Nanobody binder for Mucilaginibacter glutamine cyclotransferase

The binder covers a mixed surface on glutamine cyclotransferase from Mucilaginibacter: the exposed faces of neighbouring strands, the end of a helix, and loops that include both ends of the chain shown. Greasy side chains, among them tryptophan, leucine and proline, sit between acidic ones, with a few lysines nearby. Such a surface offers a binder both nonpolar packing and polar partners. The sequence shown may be one domain of the enzyme.

All structures and binding outcomes on this page come from computation; none has been measured in the laboratory. Each round changes the working design, and a substitution is carried forward only if binding is predicted to improve. Residues are numbered sequentially along each chain, not by an antibody scheme.

Target sequence: MSQMSYKVMMGNGTEQMIRFDPAEFKNLKVWNVSFDNGQKAMLYKLGNEWMQHNESELDSNSLLTIGKQIDHSLTEG
Starting nanobody sequence: QVQLVESGGGLVQAEGSLRLSCLVSGDSFSFAILGWYRQAPGKQREFVARIVDGYGPRYADSVRGRFTISKDNSKKTLYLQMGSLQPEDTAVYYCRLRYSSDYWGQGTQVTVSS

Predicted structure:
């Protein structure tokens, strides 16, 4: 099986390819998101709301779009 | 490093049942995306089932209703309960763990005779 990369539309209108993997940071379950340009973000879910850790510099639209992609990928079959 | 070891395969009559186990060595089991895949002779490896905390289990259409994926975090063991087995379920079954990296087991053979 190939590694999964997903195309997402960022808040500024550009497309990015991302990968995500579950991980742990300071006993918190997080999602490490890797972008094709080498950028990284650390996201977590609080209730039904997606949050970013350590000022990953995502605008709110990009954060929501990426979070939706993670949810979709893990619930779709 | 993470190691995955499948067990529980074997020869079973059609309509029979088997339970596969995948013992995971190392930390991170509870947070990982865990799954089962299978490969029949002459075919490509295909998805069977997946479990991850925070999301419901997911099944391939061909096994939905007959197979149940589960896990035991304390034993670091992933399970696949297979019921109503048919000859077309004959395959090598692999467990997969995804956490920072992607890990596969060696596989366990399941053979369903008619």
């Amino acid at each position: 099986m190939s590694q999964m990369s997903y195309k997402v539309m960022m808040g500024n209108g550009t497309e990015q390819m991302i990968r995500f993997d579950p991980a742990e940071f300071k006993n918190l379950k997080v999602w490490n998101v890797s972008f094709d340009n080498g950028q990284k973000a650390m996201l977590y879910k609080l209730g039904n709301e997606w949050m970013q850790h350590n000022e990953s510099e995502l605008d709110s639209n990009s954060l929501l779009t990426i979070g939706k992609q993670i949810d979709h990928s893990l619930t779709e079959g | 490093q993470v190691q995955l070891v499948e067990s529980g395969g074997g020869l079973v009559q059609a309509e029979g049942s088997l339970r596969l186990s995948c013992l995971v060595s190392g930390d991170s089991f509870s947070f990982a995306i865990l799954g089962w895949y299978r490969q029949a002779p002459g075919k490509q490896r295909e998805f069977v089932a997946r479990i991850v905390d925070g999301y419901g289990p997911r099944y391939a259409d061909s096994v939905r209703g007959r197979f149940t994926i589960s896990k035991d975090n304390s034993k670091k063991t992933l399970y696949l309960q297979m019921g109503s087995l048919q000859p077309e379920d004959t395959a090598v079954y692999y467990c997969r763990l995804r956490y920072s990296s992607d890990y596969w087991g060696q596989g366990t053979q399941v053979t369903v005779s008619s």

The first round makes two substitutions in CDR3, R96->Y and Y99->L. The starting design has no reliable modelled pose, so the old contacts cannot be described. Here the pair is examined together, and binding to the target is predicted to be enhanced by it. Both changes enter the working design. Y96 now packs against target M1 and L99 against target P22. Nonpolar surface meeting nonpolar surface probably helps, but the round cannot divide the credit.

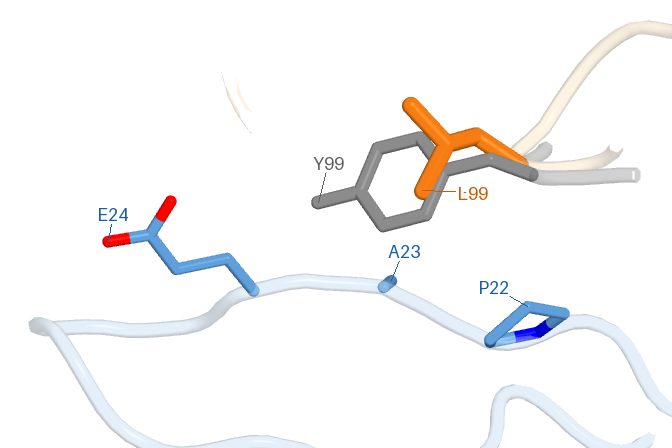
Close-up of Y99->L near target P22, A23 and E24, with the old side chain gray, the new one orange and the target's residues blue. The close-ups each come from a single predicted structure, whose polar contacts are dashed; only those that persist from model to model count as bonds in the text.

Next comes R50->V in CDR2. R50 packs on target M1 and L74, and its side chain hydrogen-bonds to the backbone of S73 and L74. Compared with the working design, R50->V is predicted to reduce affinity for the target by a large margin, and R50 stays. The variant gives no dependable pose. Valine is shorter and cannot hydrogen-bond through its side chain; either loss could matter.

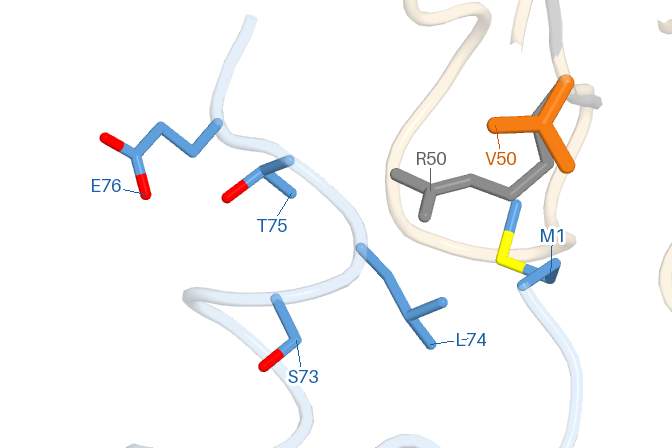
Close-up of R50->V, laid onto the earlier design's pose, with target M1, S73, L74, T75 and E76.

D102->I changes a CDR3 residue that has no steady contact with the target. Bottom line on D102->I: predicted binding is about the same, so D102 is kept. I102 only grazes target M1, S2 and Q3, and such slight contact probably adds little.

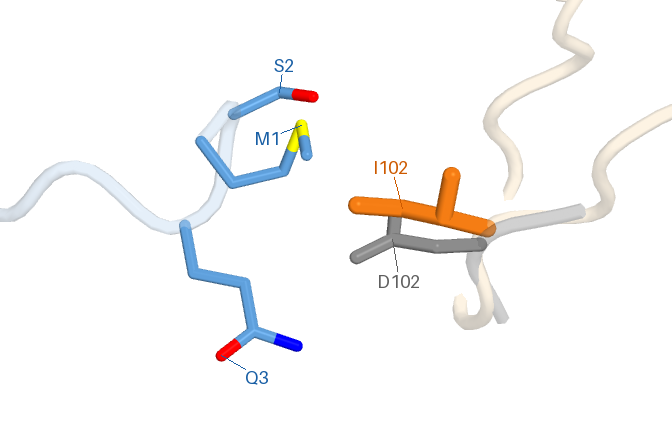
Close-up of D102->I with target M1, S2 and Q3.

V52->L enlarges a CDR2 side chain that lightly touches target K29, W31 and L74. V52->L against the working design, on predicted binding: a large advantage to the working design, which keeps V52. No reliable pose remains to show new contacts. Leucine is only slightly bigger, so the likely problem is a lack of spare room here.

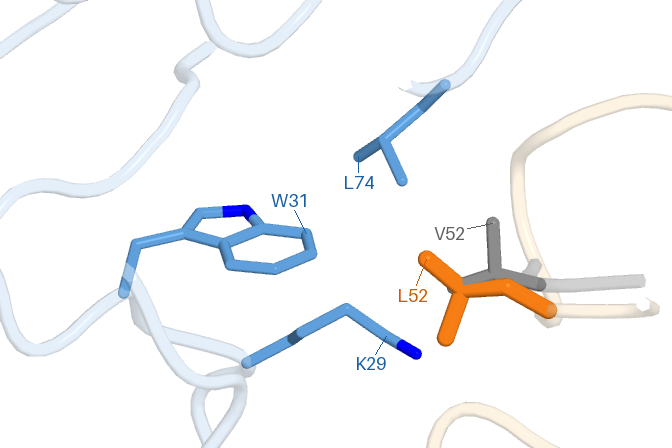
Close-up of V52->L with target K29, W31 and L74.

R58->K is a substitution at the far end of CDR2. The R58 side chain hydrogen-bonds to the backbone of target E76 and packs on E76 and G77. The R58->K variant is built from the working design and is predicted to be neither clearly stronger nor clearly weaker toward the target; R58 stays. K58 makes only light contact with G77. The lost contacts seem to be worth little, perhaps because lysine keeps the positive charge near acidic E76.

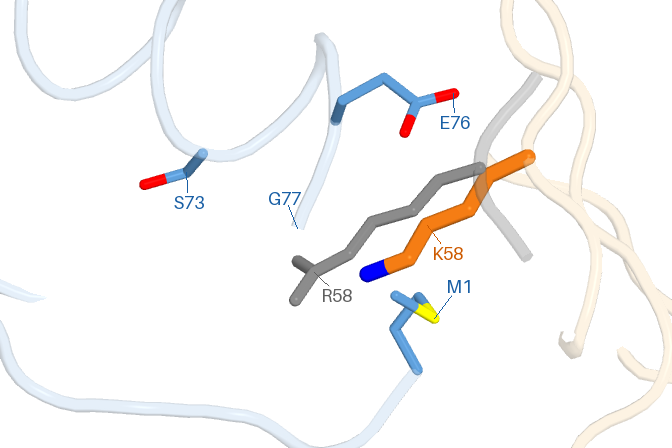
Close-up of R58->K with target M1, S73, E76 and G77.

Y55->I alters a CDR2 tyrosine that hydrogen-bonds to target D71 and packs on D71, L74 and T75. Here the loss of the ring and hydroxyl is examined, and predicted binding to the target is greatly diminished by it. Y55 is retained. The variant has no trustworthy pose. Isoleucine is nonpolar enough to pack but cannot hydrogen-bond to D71, which may be part of the cost.

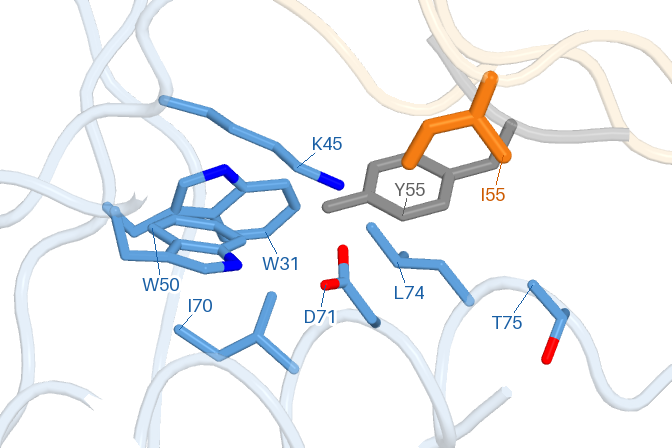
Close-up of Y55->I with target W31, K45, W50, I70, D71, L74 and T75.

D53->S replaces a CDR2 aspartate that lightly touches target K29. Compared with the working design, D53->S is predicted to leave affinity for the target about the same, and D53 stays. S53 touches K29 just as lightly. An acid near a lysine looks favorable on paper, but the contact is probably too slight for the charge to count.

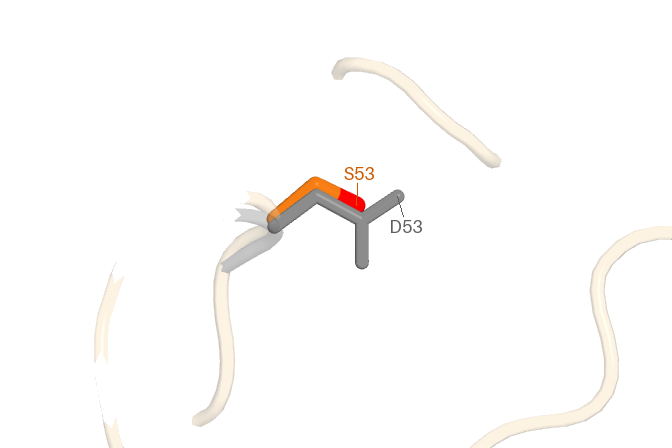
Close-up of D53->S, where no target residue is close enough to be drawn.

R50->M returns to the CDR2 arginine that packs on target M1 and L74 and reaches the backbone of S73 and L74. Bottom line on R50->M: predicted binding is roughly unchanged, and R50 is kept. M50 still packs on M1 and L74 without the hydrogen bonds. Elsewhere, the D53 backbone gains a hydrogen bond to target K29 and R64 a salt bridge with E76, while the F31 backbone loses its hydrogen bond to K29 and R58 its packing on G77. Set beside the valine result, this suggests that a long side chain matters more here than a charged one.

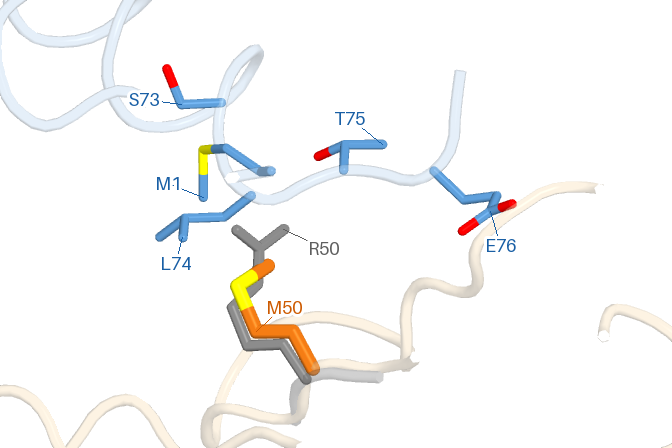
Close-up of R50->M with target M1, S73, L74, T75 and E76.

Two substitutions come together in the next round: F31->Y in CDR1 and Y55->N in CDR2. F31 packs on target E24 and K29, and its backbone hydrogen-bonds to K29; Y55 has the D71, L74 and T75 contacts described above. The double variant against the working design, on predicted binding: a large advantage to the working design, so neither change is kept. The pose is unreliable. Asparagine is polar but lacks tyrosine's size and ring, a plausible cause given the isoleucine result; the effect of F31->Y cannot be separated.

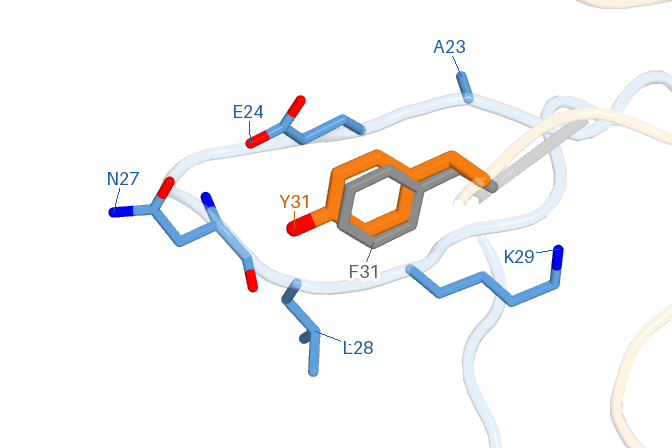
Close-up of F31->Y, laid onto the earlier design's pose, with target A23, E24, N27, L28 and K29.

R98->G strips the side chain from a CDR3 arginine. R98 forms a salt bridge with target D21 and its side chain hydrogen-bonds to the backbone of F20, though it also lies near the like charge of target R19. The R98->G variant is built from the working design and is predicted to be the weaker binder toward the target; R98 stays. It has no dependable pose. Glycine has no side chain to offer D21 or F20, which probably explains the loss.

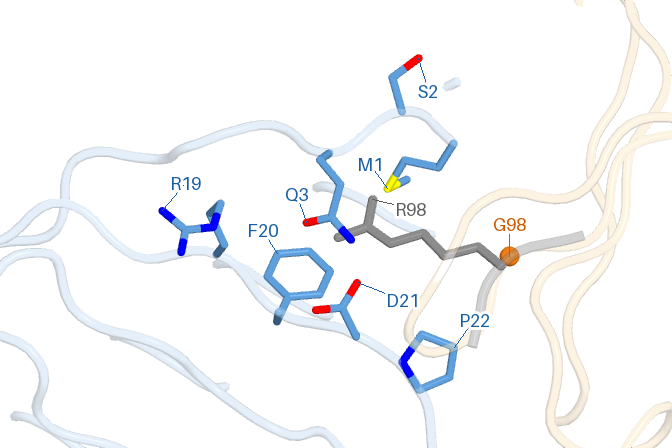
Close-up of R98->G with target M1, S2, Q3, R19, F20, D21 and P22.

D53->G revisits the CDR2 aspartate with its light touch on target K29. Here removal of the whole side chain is examined, and predicted binding to the target is diminished by it. D53 is kept. The pose is not reliable. Serine also lacks the charge yet holds level, so lost charge is an unlikely cause; the contacts do not explain the drop.

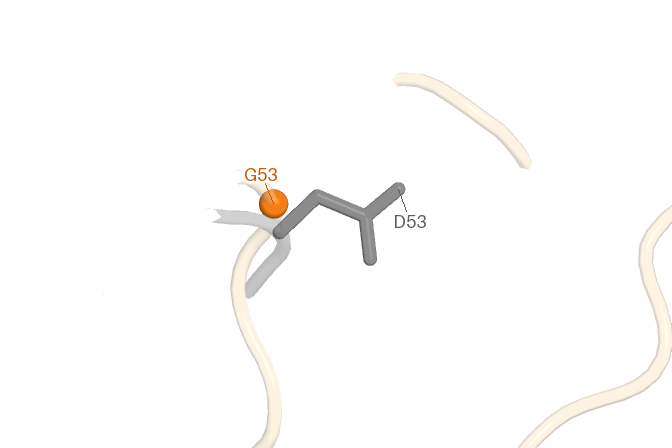
Close-up of D53->G, where no target residue is close enough to be drawn.

S101->G sits in CDR3, where S101 has no steady target contact. Compared with the working design, S101->G is predicted to enhance affinity for the target, and G101 is carried forward. G101 makes no steady contact either. The gains lie elsewhere: S28 packs on target E24, L99 adds A23, and the S100 backbone hydrogen-bonds with the P22 backbone. The smaller residue may let the loop sit better, but the contacts do not prove it.

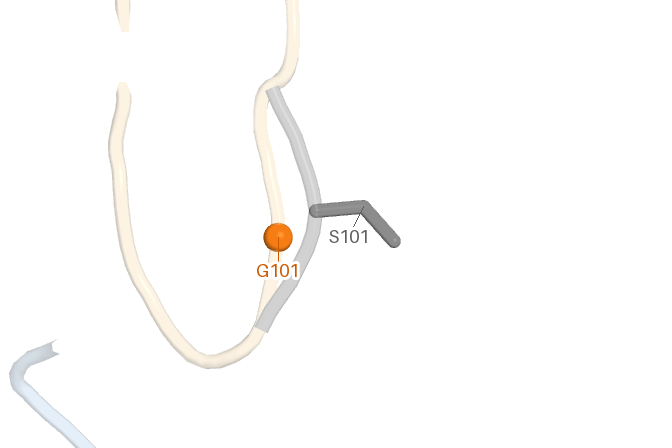
Close-up of S101->G, where no target residue is close enough to be drawn.

Y55->E puts an acid at the CDR2 position where Y55 hydrogen-bonds to target D71 and packs on D71 and L74. Bottom line on Y55->E: much poorer predicted binding, and Y55 stays. No trustworthy pose results. Glutamate loses the ring and probably brings a second negative charge towards D71.

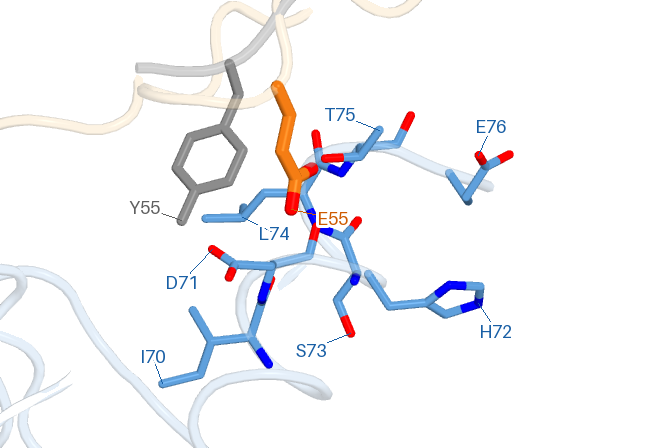
Close-up of Y55->E, laid onto the earlier design's pose, with target I70, D71, H72, S73, L74, T75 and E76.

L99->R and D102->S are made together in CDR3. L99 packs on target P22 and A23; D102 has no steady contact. The double variant against the working design, on predicted binding: advantage to the working design, and both changes are dropped. R99 forms a salt bridge with target E24, and S102 lightly touches S2. S28 loses its contacts with E24, while F31 leaves E24 to pack on P22, V30 and W31. The new salt bridge apparently does not repay the lost nonpolar packing and the shifts around it, though the pair was not tested apart.

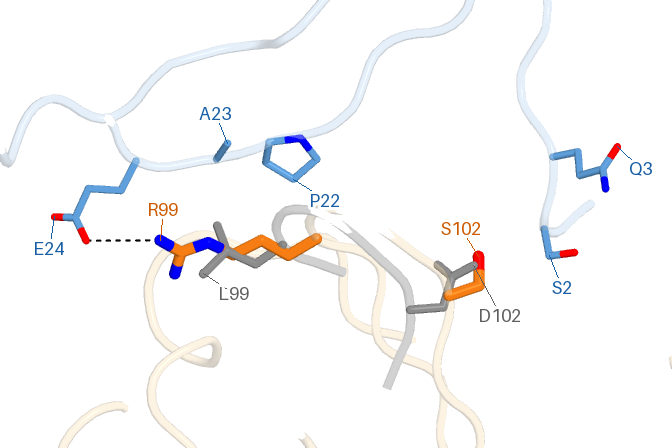
Close-up of L99->R and D102->S with target S2, Q3, P22, A23 and E24.

S28->I changes a CDR1 serine that hydrogen-bonds to target E24 and packs against it. The S28->I variant is built from the working design and is predicted to be the weaker binder toward the target, so S28 stays. I28 has no steady target contact. A nonpolar side chain cannot hydrogen-bond to the acid, which probably accounts for the loss.

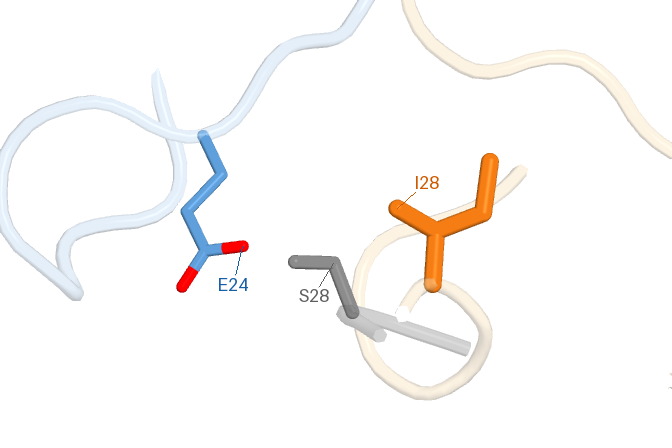
Close-up of S28->I with target E24.

Y55->T keeps a hydroxyl but drops the ring at the CDR2 position that contacts target D71 and L74. Here that trade is examined, and predicted binding to the target is greatly diminished by it. Y55 is kept. The pose is again unreliable. Threonine can hydrogen-bond but is much smaller, so a hydroxyl alone seems insufficient.

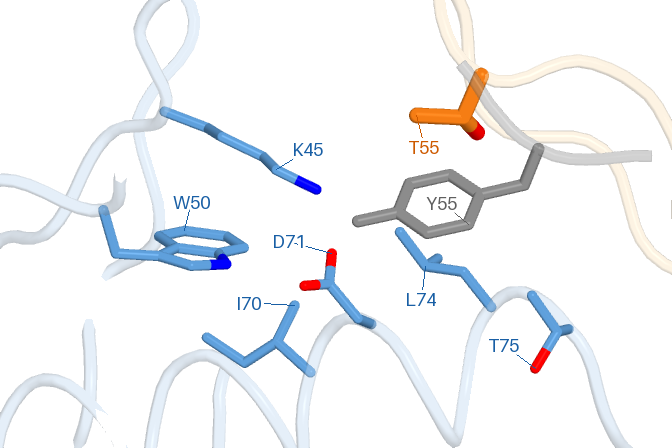
Close-up of Y55->T with target K45, W50, I70, D71, L74 and T75.

R98->Q replaces the CDR3 arginine, which now packs on target Q3 and forms a salt bridge with D21. Compared with the working design, R98->Q is predicted to enhance affinity for the target, and Q98 is carried forward. Its side chain hydrogen-bonds to D21 and to the backbone of S2 and F20, and packs on S2 and P22. I33 also gains packing on L74, while R58 loses E76. A neutral side chain that can still hydrogen-bond probably suits this mixed spot better than a full charge.

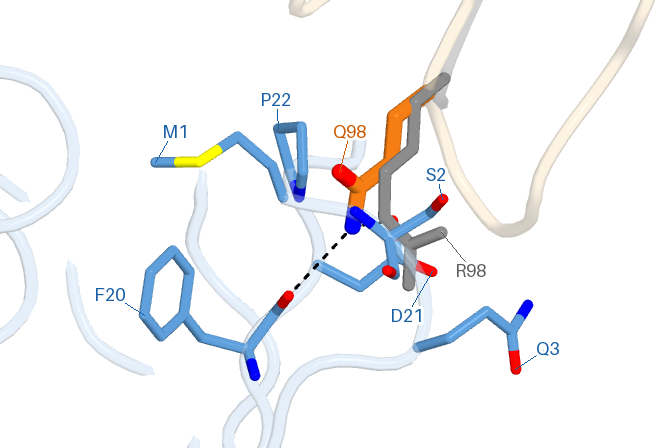
Close-up of R98->Q with target M1, S2, Q3, F20, D21 and P22.

The best design overall is the one that carries Y96, Q98, L99 and G101. It is predicted to bind far better than the starting design, with moderate confidence in its modelled interface.

Sequence of the best design: QVQLVESGGGLVQAEGSLRLSCLVSGDSFSFAILGWYRQAPGKQREFVARIVDGYGPRYADSVRGRFTISKDNSKKTLYLQMGSLQPEDTAVYYCYLQLSGDYWGQGTQVTVSS

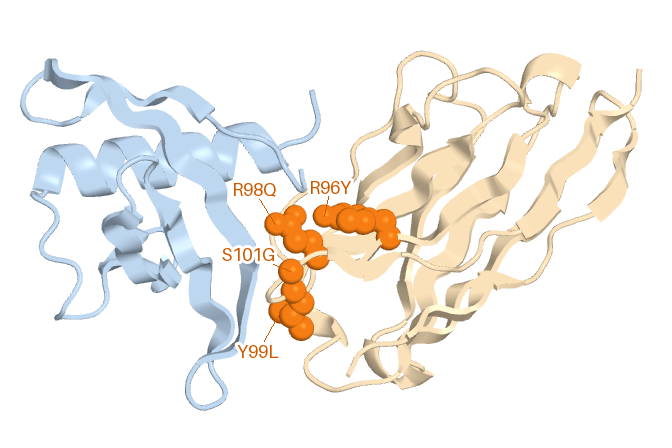
The whole final complex, with the target pale blue, the binder pale orange, and the side chains that differ from the start as orange spheres.

What this target wants, as far as the predictions favor anything, is a few well-matched contacts. Position 55 needs tyrosine: it combines an aromatic ring with a hydrogen bond to D71, and isoleucine, glutamate and threonine each fare far worse alone. Position 50 favors a long side chain that packs near L74; arginine and methionine are about equal, while valine is too short. Position 52 favors valine over the larger leucine.

In CDR3, position 98 favors a side chain that hydrogen-bonds around F20 and D21, with glutamine ahead of arginine and glycine poorer than arginine. Leucine at 99 suits the nonpolar patch of P22 and A23, although both changes there came with a partner. Glycine at 101 helps without touching the target. In CDR1, serine at 28 suits E24 better than isoleucine does, and F31 contributes packing and a backbone hydrogen bond to K29, though its own importance remains untested.

Positions 58 and 102 tolerate the single changes tried, and 53 accepts serine but not glycine. The predictions advise against cutting back the side chains at 50, 55 and 98, adding an acid opposite D71, or counting on a new salt bridge to make up for lost packing.